Redesigning a minibinder for precorrin-2 dehydrogenase

The target, precorrin-2 dehydrogenase from Saccharibacillus (possibly just one domain of it): MTDYMPIMLDVRGMDVLLIGGGKIAGRKARQLAAGGAALTVISPEAGADILELEAAGKLRWIGREASEQDAAGYRLVYAASGDEALNERLAEATRGAGALVNVSSRAEAGNFIHPAVLRRGRLVVAASTSGAGPSAASALIRELDERFGDEYETFVEFLFFMRKQVRQKVEEPEIRHRLMRKLSERAILDQIRKQTFVPWSEAEADAWIAKEREEK

The starting design, a 94-residue minibinder: MRELFKALAKYYQKFMKIEGLNSEQKEILYLIFKMAAKDLAKKGLENASKEDLKAIFEKLYEALKSGPFADLENKEEFDRIFEELFEEFEELIE

Backbone model:
Amino acid sequence: MTDYMPIMLDVRGMDVLLIGGGKIAGRKARQLAAGGAALTVISPEAGADILELEAAGKLRWIGREASEQDAAGYRLVYAASGDEALNERLAEATRGAGALVNVSSRAEAGNFIHPAVLRRGRLVVAASTSGAGPSAASALIRELDERFGDEYETFVEFLFFMRKQVRQKVEEPEIRHRLMRKLSERAILDQIRKQTFVPWSEAEADAWIAKEREEK
Amino acid sequence: MRELFKALAKYYQKFMKIEGLNSEQKEILYLIFKMAAKDLAKKGLENASKEDLKAIFEKLYEALKSGPFADLENKEEFDRIFEELFEEFEELIE
């Protein structure tokens, strides 16, 4: 069993290769394009997502069969064709060059995977069962989705705002950490859940920072 | 608009599977359908009218009737797929 290390990858401007033109490839293309990747898709066929994204300038589609040589120069490769032998050769070539490859049909042929994901604005929760089946990871995410609603988007946005205020106004790292820990306690989240929370102004943030830094 | 892209993708795939197409004909099909998709995306951003959509598909019609496809070995299959495309397109625009 592979012991995967979870990371959050910034793909903005990264050269990414996607091999495949079907529905699965289209969803990957949409995610990668939304992340700002410099995305190239090679496939003799293209589904609606790939046609739409290329027409909008969000990816480059090359309408031909791929070969393992097409992986040369890419740091991130998605082998999502229906040709398993081609996917294996792409994975071998990509790993041999020291790059990252995902193989949609057989995760162990590649060296990274995509987890199930819950997103609430800035909040991202990822779940993987490391080969116990994607259905189990998806079920966990659905439970979290039901338990952790839209209030978490508001809460995390508030924390983002306050982190900026604290960094701007407090130079001492240990005081910054203490203040942010206090804000992460459930009081604000409880106010949001009860619909009694009013977003703070900069003046209110300043007053709170001044008060709480003196208390310890 | 999503349904129009689905139709383009479906019929592109059907044309590309016709036996007897040479490499040049396949390249021209690829370029024709990329252009049609680009035209749809541009007009979708501008809130296209029925007339705009009809103009896009008339352009696609003329390109597919052009000389590169006039003397196909499997012309009958090409013409059948061609008719299916424009029947479905007319339904989607309505």
């Amino acid at each position: 069993m592979t012991d995967y290390m979870p990371i959050m990858l910034d793909v903005r401007g990264m050269d990414v290769l996607l091999i495949g033109g079907g529905k699965i490839a289209g969803r990957k293309a949409r995610q990668l394009a939304a992340g700002g990747a410099a995305l190239t898709v090679i496939s003799p066929e293209a589904g609606a997502d790939i046609l739409e994204l290329e027409a909008a300038g969000k990816l480059r589609w090359i309408g031909r069969e791929a070969s393992e040589q097409d992986a040369a120069g890419y740091r991130l490769v998605y082998a999502a064709s229906g040709d398993e032998a081609l996917n294996e050769r792409l994975a071998e070539a990509t790993r041999g060059a020291g790059a990252l490859v995902n193989v949609s049909s057989r995760a162990e042929a590649g060296n990274f995977i995509h987890p199930a994901v819950l997103r609430r604005g800035r909040l991202v929760v990822a779940a993987s069962t490391s080969g116990a089946g994607p259905s189990a990871a998806s079920a966990l995410i659905r439970e979290l989705d039901e338990r952790f609603g839209d209030e978490y988007e508001t809460f995390v946005e508030f924390l983002f705002f306050m982190r900026k205020q604290v960094r701007q106004k407090v130079e001492e790292p240990e005081i910054r950490h203490r203040l942010m820990r206090k804000l992460s306690e459930r009081a604000i989240l409880d106010q949001i859940r009860k619909q009694t929370f009013v977003p703070w102004s900069e003046a209110e943030a300043d007053a709170w920072i001044a008060k709480e830094r003196e208390e310890k | 608009m999503r349904e129009l892209f689905k139709a383009l993708a479906k019929y592109y795939q059907k044309f590309m599977k016709i036996e007897g197409l040479n490499s040049e004909q396949k390249e021209i099909l690829y370029l024709i359908f990329k252009m049609a998709a680009k035209d749809l995306a541009k007009k979708g951003l501008e809130n296209a009218s029925k007339e705009d959509l009809k103009a896009i598909f008339e352009k696609l019609y003329e390109a597919l009737k052009s000389g590169p496809f006039a003397d196909l070995e499997n012309k009958e299959e090409f013409d059948r797929i061609f008719e299916e495309l424009f029947e479905e397109f007319e339904e989607l625009i309505e």

The site comprised a target loop from Pro44 to Gly47, the helix following it from Ala48 to Ala56, and a strand carrying Trp61 and Gly63. The binder covered it with its first two helices. From the first, Arg2 formed salt bridges with the target's Asp49 and Glu52, despite lying near the like-charged target Arg30, while Phe5, Ala9, Tyr12 and Gln13 lined up along the target's helix and loop. From the second, Tyr30, Lys34 and Ala41 reached the strand and the far end of that helix. All structures and binding effects described here were computed, and none was measured in a laboratory.

The first candidate was F5R+Q13R+A41L. In the binder, Phe5 had rested on the target's Leu51 and Glu52, Gln13 on Glu45, and Ala41 on Ala55. After these replacements, the binder was predicted to bind far more loosely than the starting design. It could not be placed reliably on the target. Putting a charge beside the hydrophobic Leu51 may have been costly, but the three changes could not be separated.

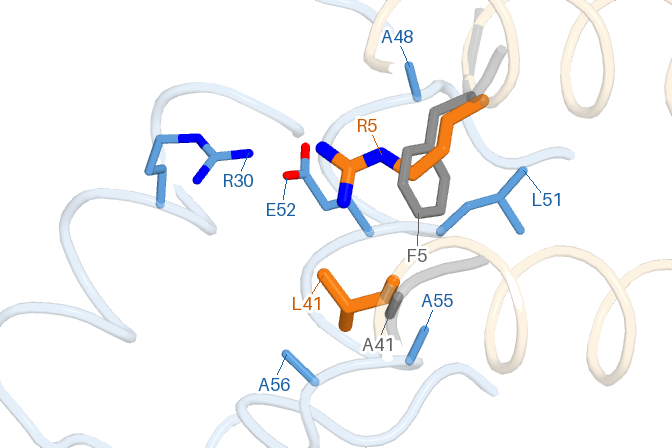
F5R and A41L overlaid on the earlier pose near target Leu51, Glu52 and Ala55, with old side chains gray, new ones orange and target residues blue. Dashes in these pictures mark polar contacts in a single prediction; the discussion ignores those that don't recur across predictions.

Next came A37Y, at a binder alanine that only grazed the target's Leu51 and Ala55. With A37Y introduced, the predicted affinity fell steeply, and no dependable binding arrangement emerged. A lightly touching alanine can look like room to grow, but this one probably faced a gap too narrow for an aromatic ring.

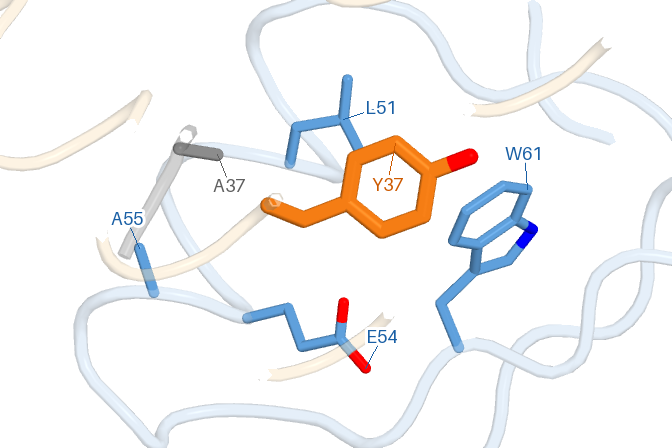
A37Y with target Leu51, Glu54, Ala55 and Trp61.

K38R changed a lysine on the binder's second helix that just brushed the target's Ala55. Here, modelled binding improved. Arg38 lay against Ala55 and formed a salt bridge with the target's Glu54. Since the charge was unchanged, the gain probably came from arginine's longer reach and its broad guanidinium group, which pairs well with a carboxylate. This became the best design so far.

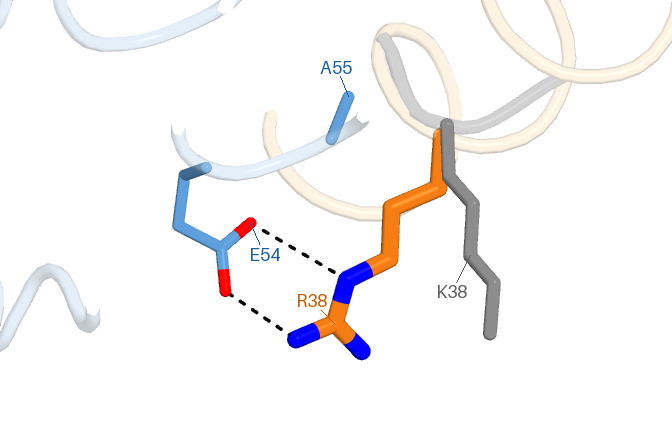
K38R with target Glu54 and Ala55.

Y30V replaced a binder tyrosine that lay along the target's Trp61, Ile62 and Gly63 and hydrogen bonded to the Trp61 backbone. Against the best design so far, Y30V was predicted to make a better binder. Val30 kept contact with Trp61 and Gly63 but gave up Ile62 and the hydrogen bond. Elsewhere, the binder's Tyr12 gained contact with target Ala46, and its Lys34 lost a salt bridge to Glu54. These contacts did not readily explain the gain, though a smaller side chain may have let the helices settle more comfortably. Val30 was carried forward with Arg38.

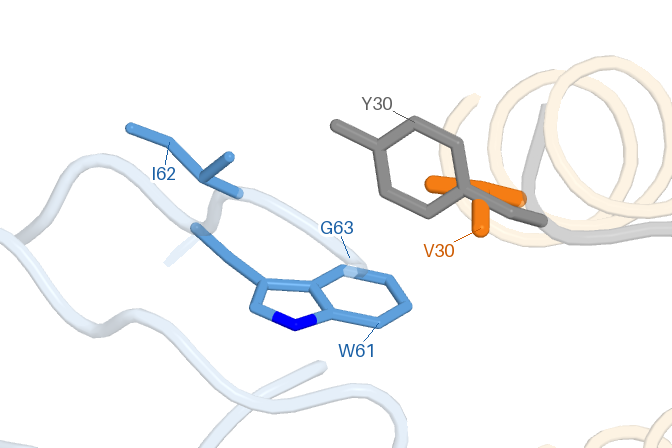
Y30V with target Trp61, Ile62 and Gly63.

A37P returned to the binder alanine at the edge of the target's Leu51 and Ala55. For binding, A37P was predicted to be severely detrimental, and the position of the binder became uncertain. Proline lacks the backbone NH that a helix needs for hydrogen bonding, so it may have distorted the second helix. Like tyrosine, it also asked for more room than alanine.

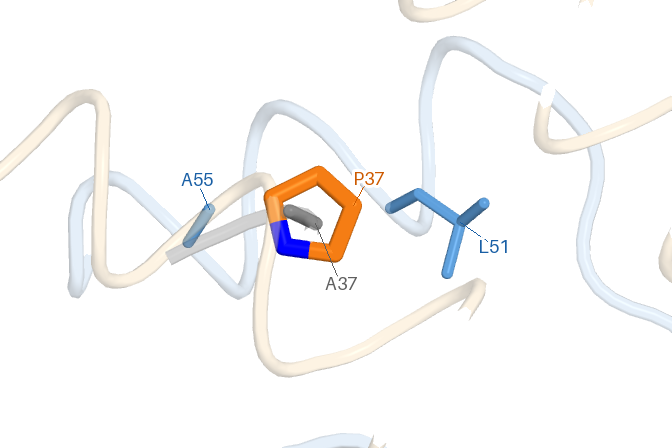
A37P superimposed on the earlier pose, beside target Leu51 and Ala55.

Y12F removed a single hydroxyl. The binder's Tyr12 had touched the target's Pro44, Glu45, Ala46 and Trp61, and hydrogen bonded to the Pro44 backbone. The predicted effect was weaker binding. Phe12 still met Glu45 and Trp61, but the hydrogen bond and the contacts with Pro44 and Ala46 were gone. The hydroxyl probably tethered the ring to the loop, and the tyrosine stayed.

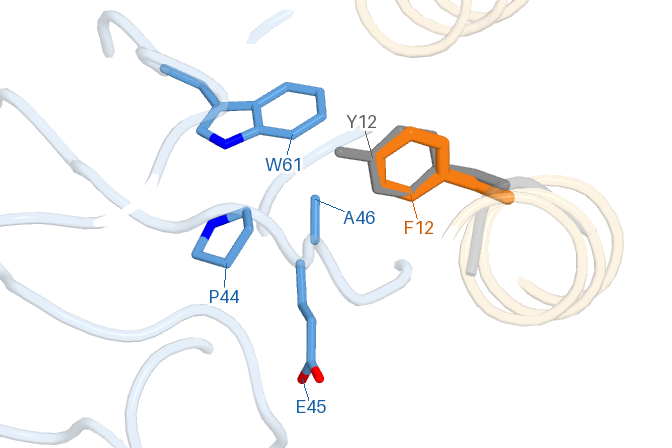
Y12F with target Pro44, Glu45, Ala46 and Trp61.

K34T shortened a binder lysine that, in the best design so far, ran along the target's Glu54 and Trp61 and hydrogen bonded to the Trp61 backbone. After K34T, the binder was expected to bind much more loosely, and it found no convincing place on the target. Threonine was probably too short to reach that backbone, and it brought no positive charge to the neighborhood of Glu54.

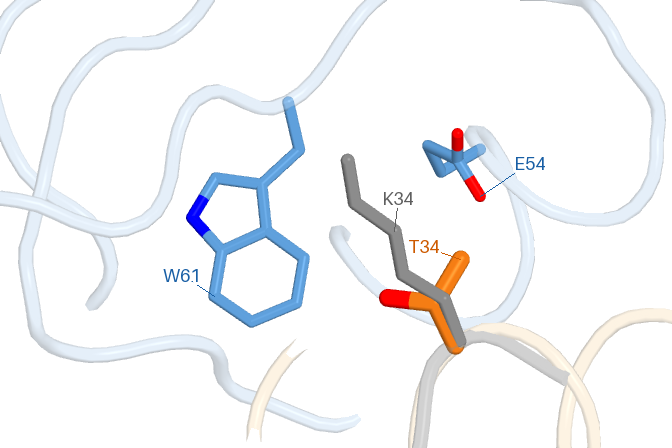
K34T laid onto the earlier pose, with target Glu54 and Trp61.

F5L+A37L+R38W altered both helices. The binder's Phe5 had covered target Leu51 and Glu52, Ala37 had skimmed Leu51 and Ala55, and Arg38 had paired with Glu54 beside Ala55. With this set introduced, the computed affinity dropped sharply, leaving no trustworthy complex to inspect. Crowding at position 37 would fit the earlier results there, but losing the phenyl ring or the salt bridge could also have contributed.

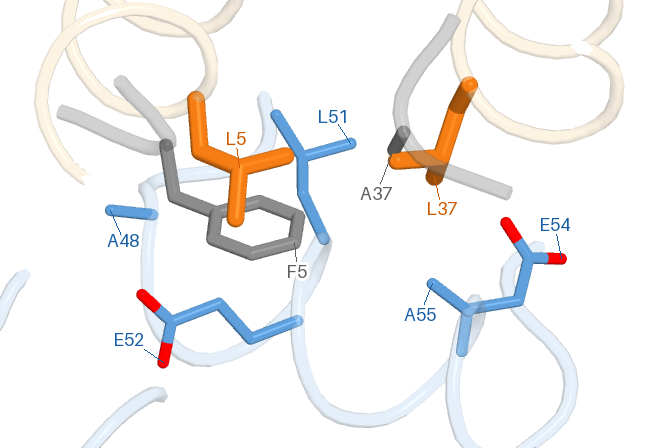
F5L and A37L with target Ala48, Leu51, Glu52, Glu54 and Ala55.

F5M+L8F+R38L again changed the binder's Phe5, over target Leu51 and Glu52, and Arg38, the partner of Glu54. It also changed Leu8, which made only glancing contact with Leu51. Modelled binding suffered badly, and the binder's placement was unresolved. Leucine could not supply a salt bridge, and moving the aromatic bulk from position 5 to 8 may have spoiled the fit around Leu51. Neither idea was tested alone.

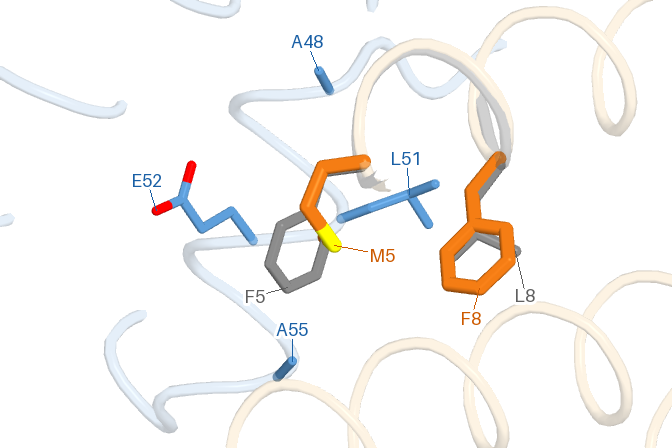
F5M and L8F set on the earlier pose, near target Ala48, Leu51, Glu52 and Ala55.

K34M put a long, uncharged side chain in place of the binder lysine that contacted the target's Glu54 and Trp61 and bonded to the latter's backbone. Compared with the best design so far, it was predicted to make a far poorer binder, with no well-defined position on the target. Methionine nearly matches lysine in length, so this result and K34T together suggested that the charged, hydrogen-bonding tip was what mattered.

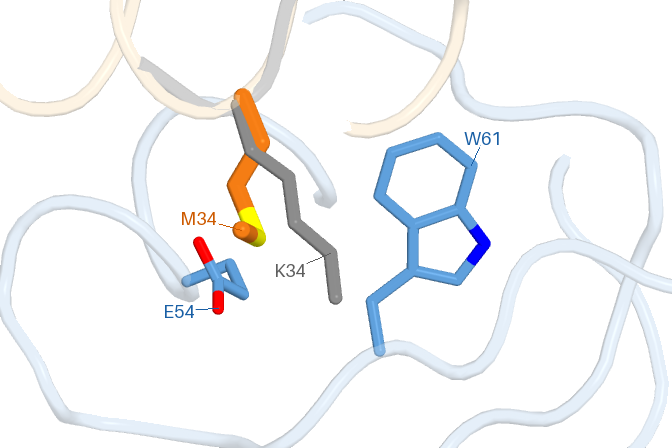
K34M overlaid on the earlier pose, next to target Glu54 and Trp61.

In F5Y+V30Y+R38E, the outgoing binder residues were Phe5, against target Leu51 and Glu52, Val30, against Trp61 and Gly63, and Arg38, against Glu54 and Ala55. For binding, the combination was predicted to be highly detrimental, and it yielded no reliable complex. Glu38 would have faced the like-charged Glu54, and Tyr30 undid an earlier gain. Both were plausible causes, so little could be concluded about tyrosine at position 5.

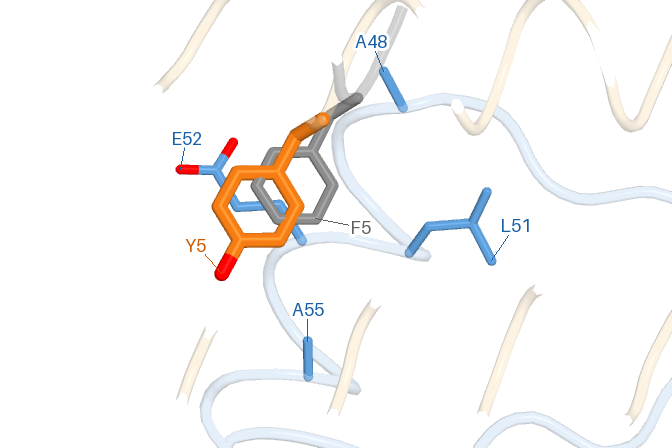
F5Y with target Ala48, Leu51, Glu52 and Ala55.

F5W, by itself, enlarged the binder ring that sat on the target's Leu51 and Glu52. The expected effect was binding neither appreciably stronger nor weaker. Trp5 kept both contacts and extended to Ala55. The spot apparently had room for a larger aromatic group but offered little reward for it, and Phe5 was retained.

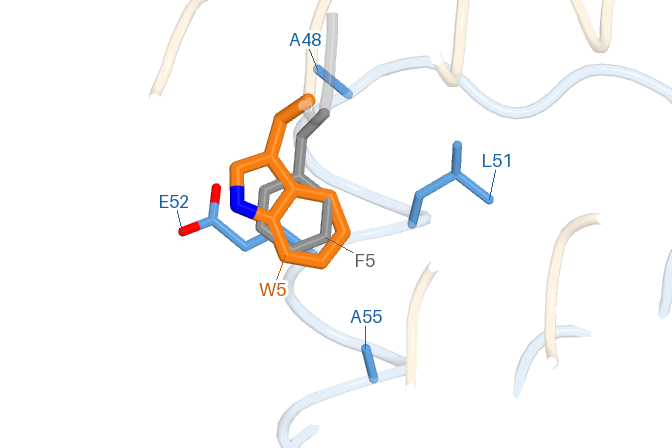
F5W with target Ala48, Leu51, Glu52 and Ala55.

A9Q replaced the binder alanine nestled against the target's Gly47 and Ala48. After A9Q, the binder was predicted to bind far more weakly and could not be positioned with any assurance. Glycine and alanine let a partner helix come very close to the backbone, and a glutamine probably did not fit in that space.

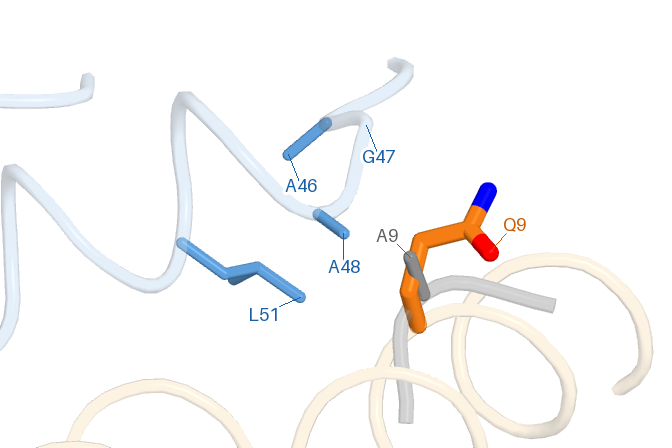
A9Q with target Ala46, Gly47, Ala48 and Leu51.

Q13N+M16R+A41Y worked at both ends of the interface. The binder's Gln13 by then only grazed target Glu45 and Ala46, Met16 scarcely reached Pro44, and Ala41 rested on Ala55. With these replacements introduced, the predicted affinity rose. Asn13 lay against Glu45 and hydrogen bonded to the Ala46 backbone. Arg16 leaned on Pro44 and hydrogen bonded to the backbones of Pro44 and Gly63. Tyr41 covered Ala55 and Ala56, and the binder's Lys34 regained its salt bridge with Glu54. Polar partners for exposed backbone and a ring over small hydrophobic residues could each have helped, though none could be credited individually. All three joined the best design so far.

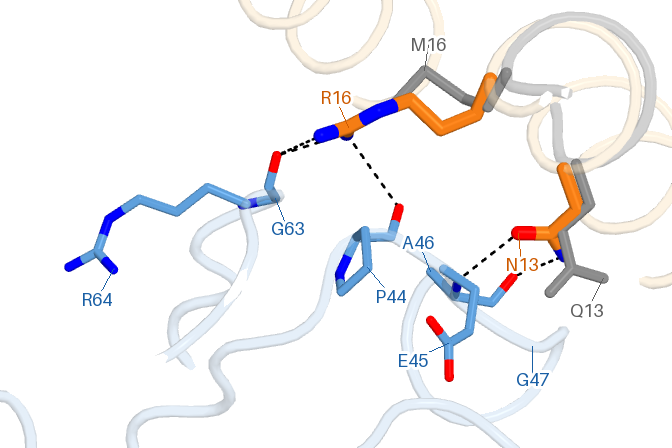
Q13N and M16R with target Pro44, Glu45, Ala46, Gly47, Gly63 and Arg64.

Y12V+N13E+Y41K changed the binder's Tyr12 and Asn13, hydrogen bonded to the target backbone at Pro44 and Ala46 respectively, and Tyr41, which lay over Ala55 and Ala56. Computed binding suffered heavily, and no credible arrangement was found. Valine could not replace the tyrosine's hydrogen bond, glutamate may have been repelled by target Glu45, and lysine offered no flat ring. Their separate costs remained unknown.

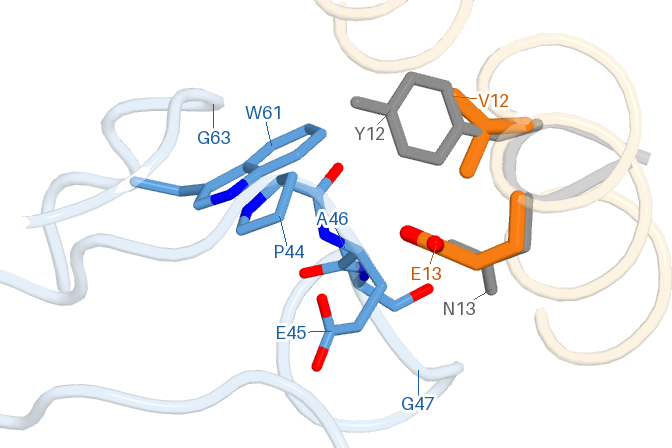
Y12V and N13E placed on the earlier pose, with target Pro44 through Gly47, Trp61 and Gly63.

R2F+A9V+R16W made three binder positions more hydrophobic. Arg2 had paired with target Asp49 and Glu52, Ala9 had fitted against Gly47 and Ala48, and Arg16 had bonded to the Pro44 and Gly63 backbones. Against the best design so far, the set was predicted to make a much poorer binder. Phe2 touched Ala48, Val9 added Ala46 and Leu51, and Trp16 stayed on Pro44, but the arginines' salt bridges and hydrogen bonds disappeared. The binder's Leu8 and Ala37 now met Leu51, and its Lys17 paired with Glu45. Meanwhile, Phe5 left Leu51, Tyr12 left Glu45, and Asn13 lost its hydrogen bond. The bulkier valine may have nudged the helix aside, and the new contacts apparently did not make up for the lost ones.

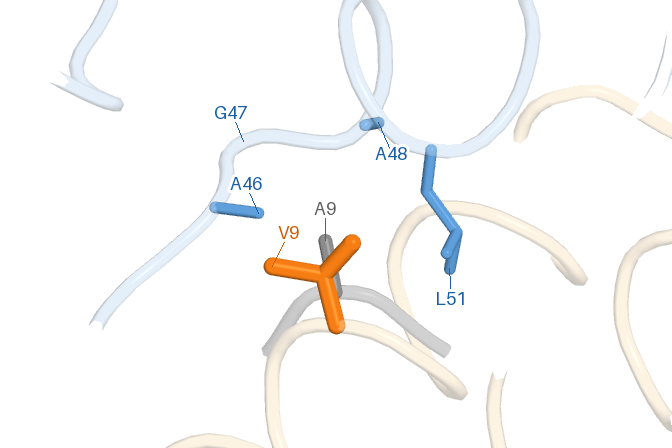
A9V with target Ala46, Gly47, Ala48 and Leu51.

F5R+Y12W+R38Y replaced the binder's Phe5 on target Leu51 and Glu52, Tyr12 between the Pro44 loop and Trp61, and Arg38 at Glu54 and Ala55. The predicted effect was far weaker binding, with the binder's location left in doubt. The candidate gave up a hydrophobic ring, a hydrogen-bonding hydroxyl and a salt bridge together, and any of these losses could have mattered.

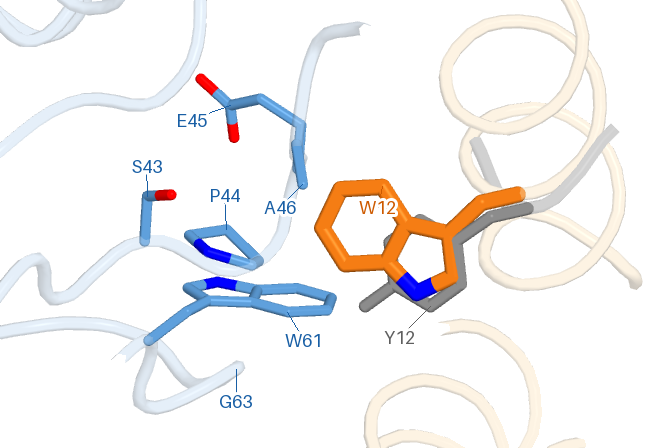
Y12W superimposed on the earlier pose, with target Ser43 through Ala46, Trp61 and Gly63.

The best design overall carried Q13N+M16R+Y30V+K38R+A41Y. It was predicted to bind far better than the starting design, and its interface was modelled with confidence.

Its sequence: MRELFKALAKYYNKFRKIEGLNSEQKEILVLIFKMAARDLYKKGLENASKEDLKAIFEKLYEALKSGPFADLENKEEFDRIFEELFEEFEELIE

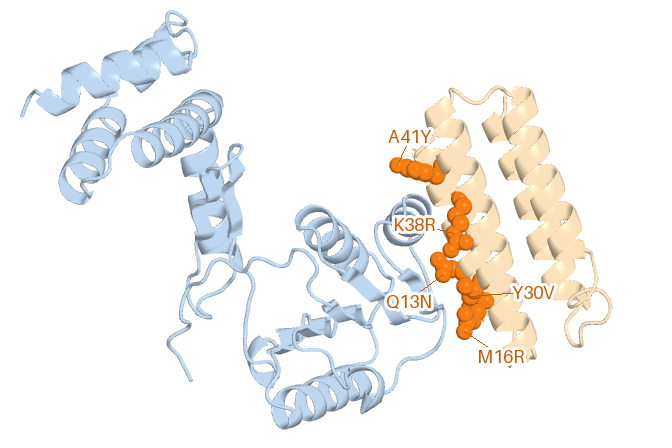
The whole final complex, with the target pale blue, the binder pale orange and side chains that differ from the start as orange spheres.

For this target, the predictions favored positive charges facing the acidic helix: binder Lys34 and Arg38 at Glu54, and Arg2 at Asp49 and Glu52, although Arg2 was never changed alone. They also favored hydrogen-bond partners for the target's exposed backbone, most clearly Tyr12 at Pro44 and Lys34 at Trp61. Asn13 and Arg16 fitted that pattern, but were supported only as a group with Tyr41, the ring over Ala55 and Ala56.

Elsewhere, size appeared to matter most. The predictions favored an aromatic residue at binder position 5, with phenylalanine and tryptophan about equal, a compact valine over tyrosine at 30, and alanine at 9 and 37, where the helices approached the target closely. They argued against enlarging those alanines, putting proline at 37, removing the charge at 34 or 38, and trading well-placed polar groups for hydrophobic bulk.